Substitutions in a minibinder against a Brevibacillus Pleckstrin homology domain-containing protein

A tryptophan on a short helical stretch marks this site on the target, a bacterial Pleckstrin homology domain-containing protein from Brevibacillus. The binder was a 94-residue helical miniprotein. All structures and binding outcomes described here were computed, and none came from an assay.

Target sequence: MDVSRTIQFGPSECTLALSGWRAVIAFENRITMPYRFIKHVQVDSFTPEPGTLRMPGTEIPFSSTYAGRFLYGNDWYFLSFERTNHLLLLDLEGHAKYRKIVVQVENPTEIAVTLQQHLLAQHE

Starting binder: NFSKKEIKRLKKLYKELEKKLEEIYEKNKDKMSDFEKEVYKVLYEAVKYALEMKDSKEFEILTQFAVSMMDKLKDSEPFSELGDLEKEIIKAMQ

Folding the sequences together gives this model.
């Protein structure tokens, strides 16, 4: 079981926690997201075309590896993954840093279901 | 993928890089910018992970990350000494 990327669920917010070298190359170890800012949750593929993501994050497209903060169009994304399928995708509105989070986690479908339950409890 | 010979050579260069980064930081920590300190910190940590990394794909990811961070520092005066070592690492990746 790889626990280098986990979602910690609180009563009004969840936290993406990164550890190990994955936190290092992403320049980030914790992202806190109030549930009211999470507008859409899905498990899907995400394959950026080479050159469409802008600095400062690190992309290694041949290895399907993306880490850190990226400007995509006019929006800030946080990416942390080493494969392009079965990713947890979170669409955010009102978050201080990011419009979208795309992360590789263990059991992404179970996490997505749990998130949806928290979002429904918030009536948003 | 890196060969076993390439990984062995790169780990030797990583040991040199680890030592050089420690020396640069000790000499320059009071005059480094916040940006330089942040990039130094992640580069140093990546080097330490790479020295113990057994998986060749993860080692390659860490090596490409390390080169990217050295590129960000290469024009910064405290880190001008890294240029030769960066060139050696890039050559060893080929």
């Amino acid at each position: 079981m790889d626990v280098s990327r986990t979602i910690q669920f609180g009563p009004s917010e969840c936290t993406l926690a990164l550890s190990g070298w994955r936190a290092v190359i992403a320049f980030e170890n914790r992202i806190t997201m109030p549930y009211r800012f999470i507008k859409h949750v899905q498990v899907d593929s995400f394959t950026p075309e080479p050159g469409t993501l802008r600095m400062p994050g690190t992309e290694i497209p041949f290895s399907s590896t993306y880490a850190g903060r990226f400007l995509y169009g006019n929006d800030w994304y946080f990416l942390s993954f080493e494969r392009t399928n079965h990713l947890l995708l979170l669409d955010l509105e009102g978050h201080a840093k990011y419009r979208k989070i795309v992360v590789q986690v263990e059991n992404p479908t179970e996490i997505a279901v749990t998130l949806q339950q928290h979002l429904l409890a918030q009536h948003e | 993928n890196f060969s076993k010979k390439e990984i062995k050579r790169l780990k030797k260069l990583y040991k040199e890089l680890e030592k050089k980064l420690e020396e640069i930081y000790e000499k320059n920590k009071d005059k480094m910018s916040d940006f330089e300190k942040e990039v130094y910190k992640v580069l140093y940590e990546a080097v330490k992970y790479a020295l113990e990394m057994k998986d060749s794909k993860e080692f390659e990811i860490l090596t490409q990350f390390a080169v990217s961070m050295m590129d960000k520092l290469k024009d910064s005066e405290p880190f001008s000494e890294l240029g030769d070592l960066e060139k050696e690492i890039i050559k060893a990746m080929q």

The binder's second and third helices faced the target's Trp21, the nonpolar Val24, Ile25 and Phe27, and a strand spanning Thr58 to Ile60. Each variant was made from, and compared with, the working design, meaning the best so far. All substitutions were in the binder.

(1) Glu38Phe and Leu62Phe replaced residues that lay against target Phe27 and Trp21, respectively. The pair was evaluated for its effect on binding, and the prediction was strongly unfavorable. No reliable complex emerged. Two new rings may have crowded the interface, but neither could be blamed individually.

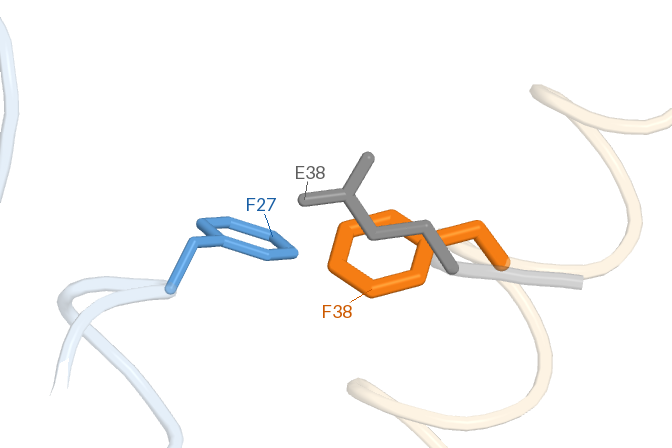
Glu38Phe beside target Phe27, with the old side chain in gray, the new one in orange and target residues in blue. These views use one predicted model apiece and draw its polar contacts as dashes; the description keeps to bonds found in a majority of the models.

(2) Lys57Leu altered a third-helix residue that grazed target Ser63 and Glu82. Its predicted effect was neutral, and it was not kept. Leucine brushed only Ser63, suggesting that the lysine's charge contributed little at this stage.

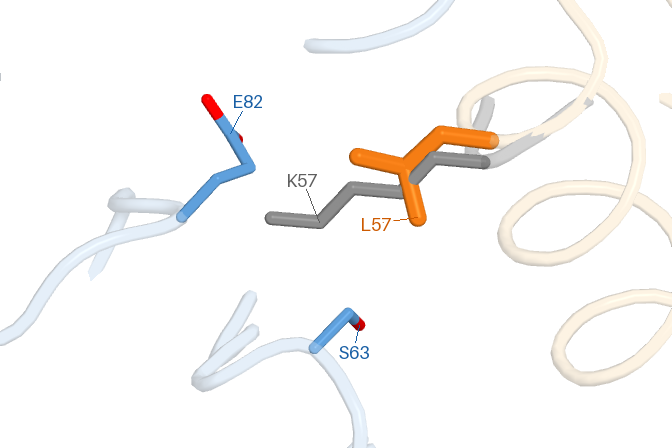
Lys57Leu with target Ser63 and Glu82.

(3) Met69Asn changed a third-helix residue resting on target Phe27. Applied to the working design, it was predicted to disfavor binding heavily. The binder could not be placed with confidence. Asparagine is short and a poor helix former, so it may have weakened the helix as well as giving up the contact.

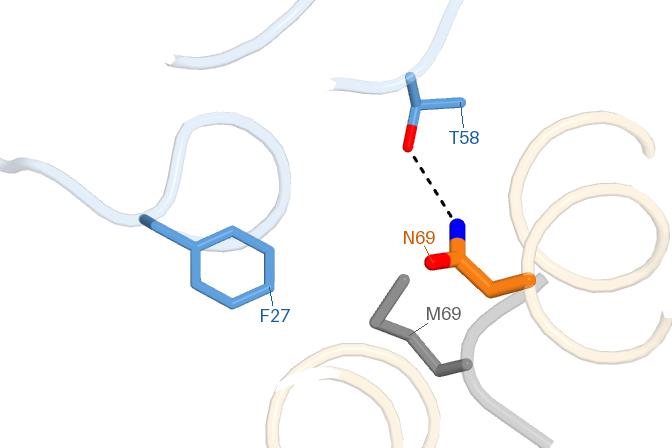
Met69Asn with target Phe27 and Thr58.

(4) Phe65Pro removed a ring that bridged target Ile25, Phe27 and Thr58. Predicted binding got much worse, and no dependable pose remained. Proline probably both emptied a central hydrophobic contact and distorted the third helix, since it cannot donate a backbone hydrogen bond.

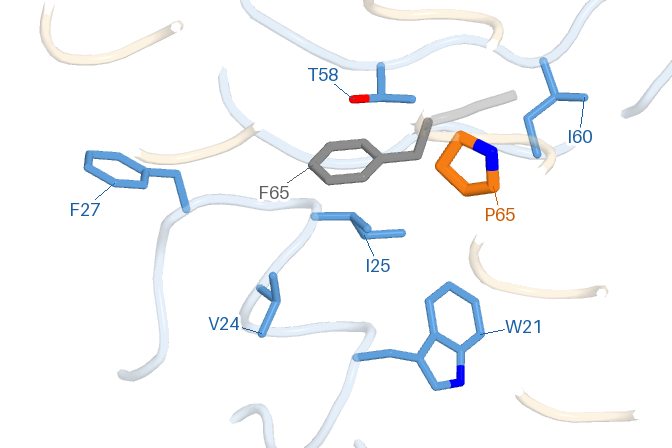
Phe65Pro with target residues including Ile25, Phe27 and Thr58.

(5) Met53Ala shortened a loop residue at the fringe of target Trp21. Binding was predicted to improve, and this became the working design. Alanine made no lasting target contact, but binder Glu58 exchanged its salt bridge to target Arg22 for a hydrogen bond to Trp21, and binder Lys57 gained one to the target's Glu82 backbone. Removing bulk may have let the neighboring helix settle differently.

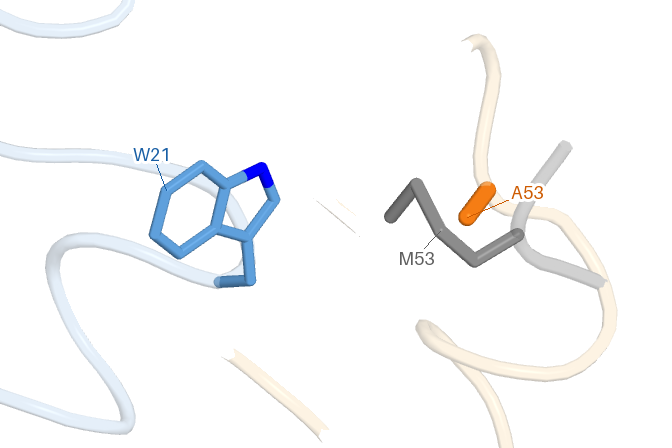
Met53Ala beside target Trp21.

(6) Ile61Phe and Phe65Trp enlarged two third-helix residues, the first touching target Trp21 and Thr65, the second Ile25, Phe27 and Thr58. The computed verdict was strongly unfavorable, with no credible docking arrangement. The center of the interface may have lacked room for one or both larger side chains.

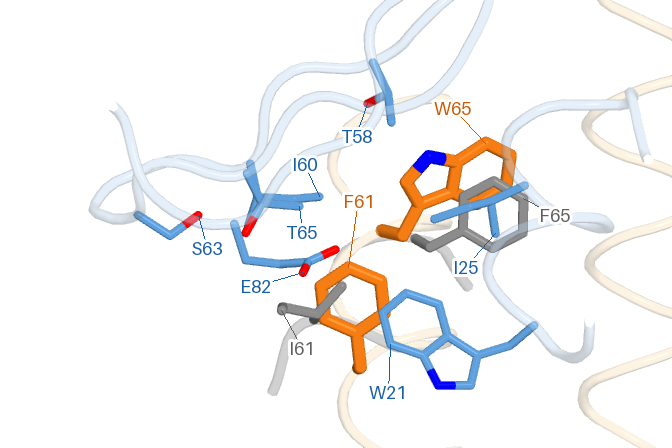
Ile61Phe and Phe65Trp with target residues including Trp21, Ile25, Thr58 and Thr65.

(7) Glu58Asp shortened a residue that packed against and hydrogen-bonded to target Trp21, while Met69Gln replaced a contact with Phe27. The predicted effect was favorable, and both were carried forward. Aspartate kept both interactions, whereas glutamine only skimmed Phe27, so the contacts did not explain the gain. Unlike asparagine, glutamine suits helices and approaches methionine in length, which may be why it was tolerated.

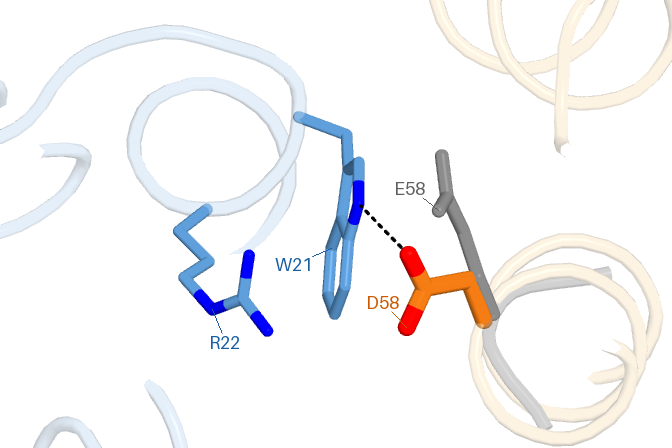
Glu58Asp with target Trp21 and Arg22.

(8) Tyr49His and Leu62Ile changed a second-helix ring covering target Gly20, Trp21 and Val24, and a leucine also touching Trp21. Together they were predicted to disfavor binding severely, and the modelled complex became unreliable. A smaller, more polar ring and a beta-branched neighbor may have fitted poorly around the tryptophan.

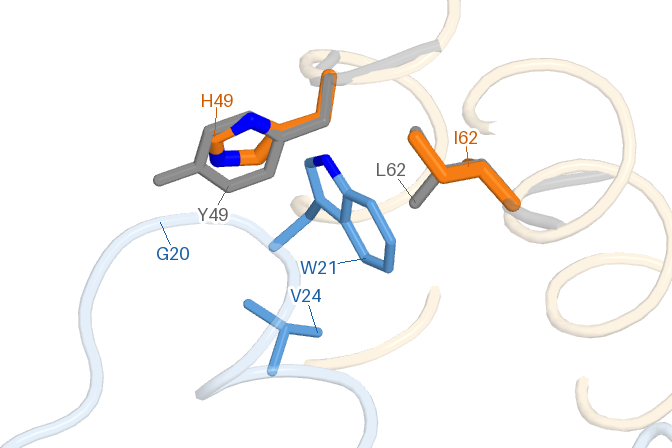
Tyr49His and Leu62Ile, laid onto the earlier design's pose, with target Gly20, Trp21 and Val24.

(9) Tyr49Phe and Leu62Met revisited the same residues, both contacts of target Trp21. Predicted binding became far worse, again without a trustworthy pose. This was hard to explain for such conservative substitutions, although flexible methionine may have supported the tryptophan less well than leucine.

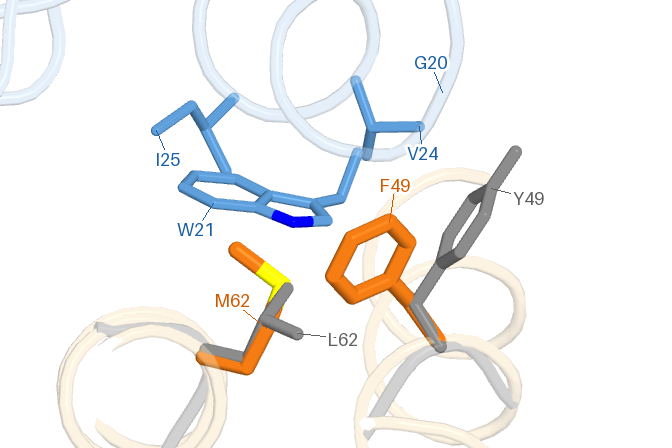
Tyr49Phe and Leu62Met, laid onto the earlier design's pose, with target Gly20, Trp21, Val24 and Ile25.

(10) Glu38Lys and Ser68Gln involved residues that had no stable target contact in the working design. The computed interface ranked higher, and both were retained. Lys38 still made no persistent contact, but Gln68 hydrogen-bonded to the backbone of target Glu59. Glutamine's longer reach to that strand plausibly helped, although the charge reversal could also have contributed.

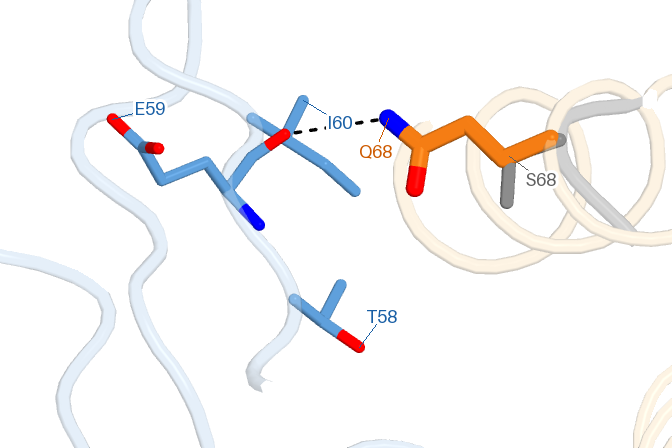
Ser68Gln with target Thr58, Glu59 and Ile60.

(11) Tyr49Trp and Leu62Phe added bulk where the old residues met target Trp21 and, for the tyrosine, Gly20 and Val24. The prediction was unfavorable. Both rings touched Trp21, and Trp49 kept Val24 while trading Gly20 for Ile25. Binder Lys57 gained packing and a backbone hydrogen bond with target Ser63, but binder Asp58 lost its hold on Trp21 and binder Glu45 left Val24. The larger rings seemed to displace useful neighbors.

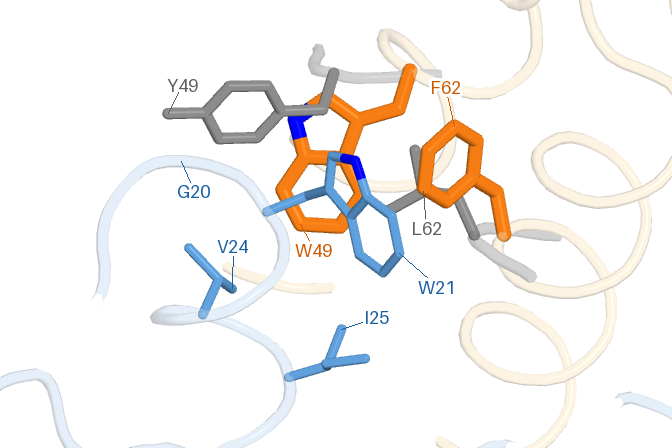
Tyr49Trp and Leu62Phe with target Gly20, Trp21, Val24 and Ile25.

(12) Lys12Pro fell in the first helix, at a position out of contact with the target. The predicted effect on binding was neutral, and it was not adopted. Proline likewise touched nothing on the target, which probably explained the indifference, though it could still destabilize the binder's fold.

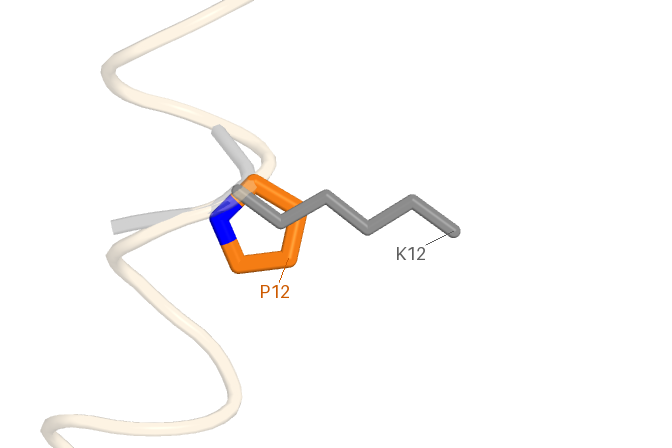
Lys12Pro, with no target residue close enough to be drawn.

(13) Asp58Ala and Leu62Met replaced two residues lying against target Trp21, of which the aspartate also hydrogen-bonded to it. Applied to the working design, they were predicted to disfavor binding. Both new side chains still touched Trp21, but the hydrogen bond was gone. That loss was a plausible cause, though methionine had also featured in variant 9.

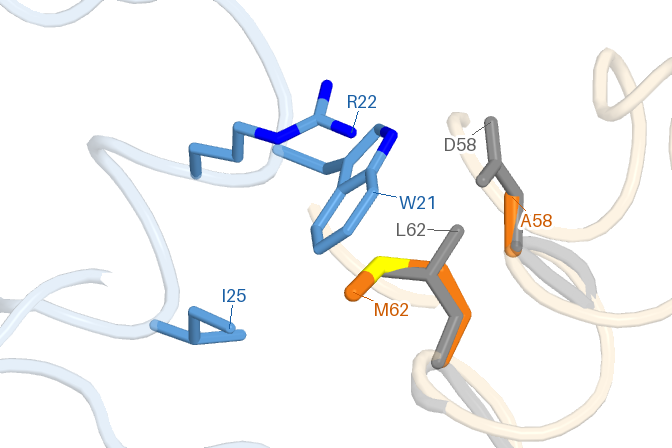
Asp58Ala and Leu62Met with target Trp21, Arg22 and Ile25.

(14) Val39Ile and Val42Ala changed two second-helix valines, the first without a regular target contact and the second touching target Val24 and Phe27. Predicted binding got better, and the pair entered the working design. Ala42 gave up Val24 but kept Phe27, which Ile39 and binder Lys38 now also reached. The smaller residue may have let the ring nestle closer while the longer one enclosed it.

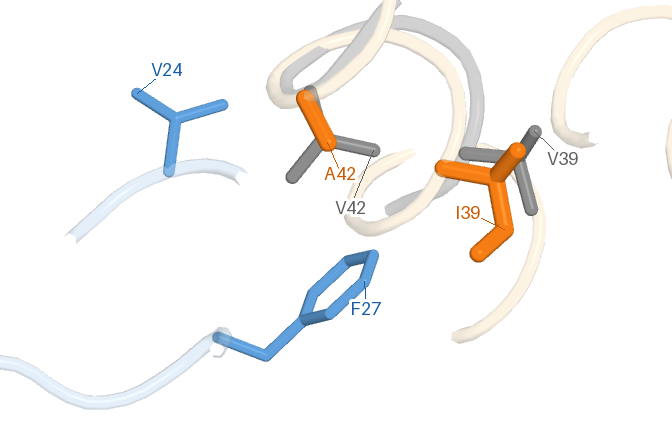
Val42Ala and Val39Ile with target Val24 and Phe27.

(15) Tyr49Phe, this time alone, removed the hydroxyl from the ring over target Gly20, Trp21 and Val24. The modelled interface was about as good as before, and tyrosine stayed. Phenylalanine preserved all those contacts, suggesting that the ring mattered more than the hydroxyl. This pointed to Leu62Met, or the combination, in variant 9, although the surrounding sequence had since changed.

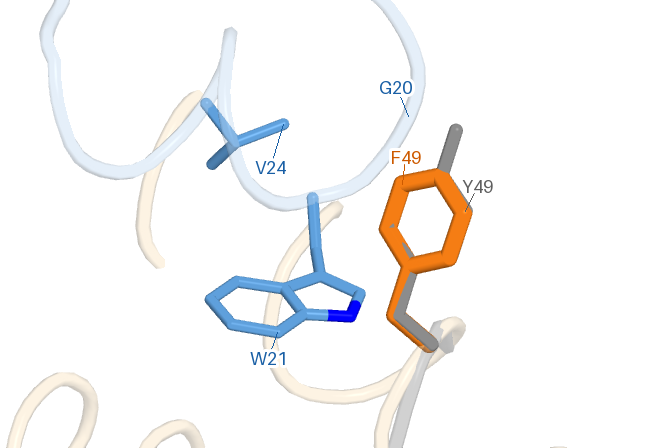
Tyr49Phe with target Gly20, Trp21 and Val24.

(16) Lys38Arg exchanged a residue now resting on target Phe27. The computed verdict was neutral, and lysine was kept. Arginine made the same contact, presumably because either long, cationic side chain can lie along an aromatic ring.

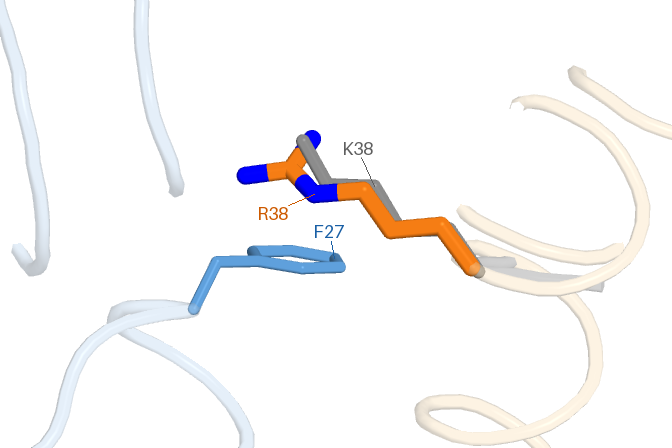
Lys38Arg beside target Phe27.

(17) Tyr49Val removed the ring covering target Gly20, Trp21 and Val24, while Glu60Phe replaced a third-helix residue with no sustained target contact. The predicted effect was strongly unfavorable. Val49 reached only Trp21, Phe60 merely grazed target Ile60 and Pro61, and binder Lys57 lost its hydrogen bond to the target's Glu82 backbone. Valine was probably too small to cover the patch, though its effect was not isolated.

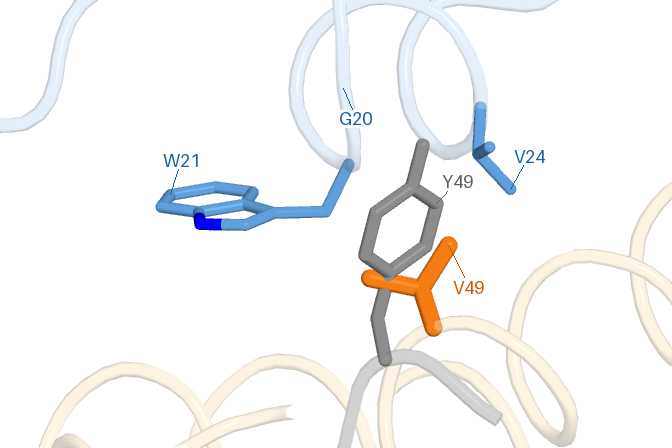
Tyr49Val with target Gly20, Trp21 and Val24.

The best design overall was variant 14, which carried Glu38Lys, Val39Ile, Val42Ala, Met53Ala, Glu58Asp, Ser68Gln and Met69Gln. Its interface was modelled with confidence, and it was predicted to bind far better than the starting design.

Final binder: NFSKKEIKRLKKLYKELEKKLEEIYEKNKDKMSDFEKKIYKALYEAVKYALEAKDSKDFEILTQFAVQQMDKLKDSEPFSELGDLEKEIIKAMQ

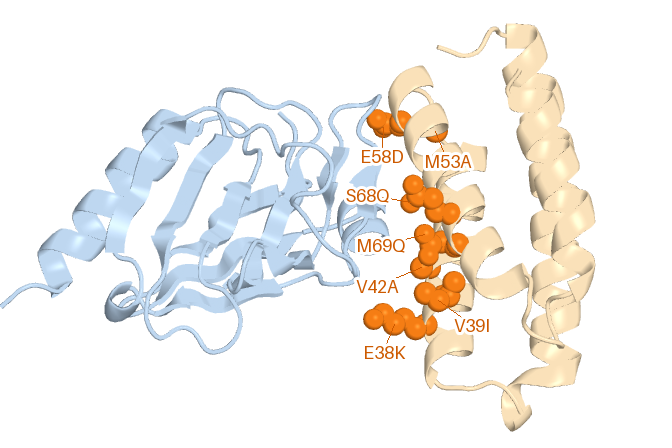
The final complex, with the target in pale blue, the binder in pale orange and side chains that differ from the start as orange spheres.

For this target, the predictions favored close, uncrowded packing around two aromatic residues. Target Trp21 was best served by a tyrosine or phenylalanine at binder position 49, aliphatic Ile61 and Leu62, a hydrogen-bonding Asp58 and a small residue at 53. Target Phe27 was best enclosed by a long lysine or arginine at 38, Ile39, a small Ala42 and Phe65, which also reached target Ile25 and Thr58. At the edges, binder Gln68 and Lys57 hydrogen-bonded to the target backbone, while binder Glu45 and Gln64 lay against target Val24 and Ile60.

The predictions disfavored proline at binder position 65 and asparagine at 69. In paired substitutions, where individual blame remained uncertain, they also argued against larger rings at 49, 61 or 65, histidine or valine at 49, alanine at 58, and every replacement tried for Leu62.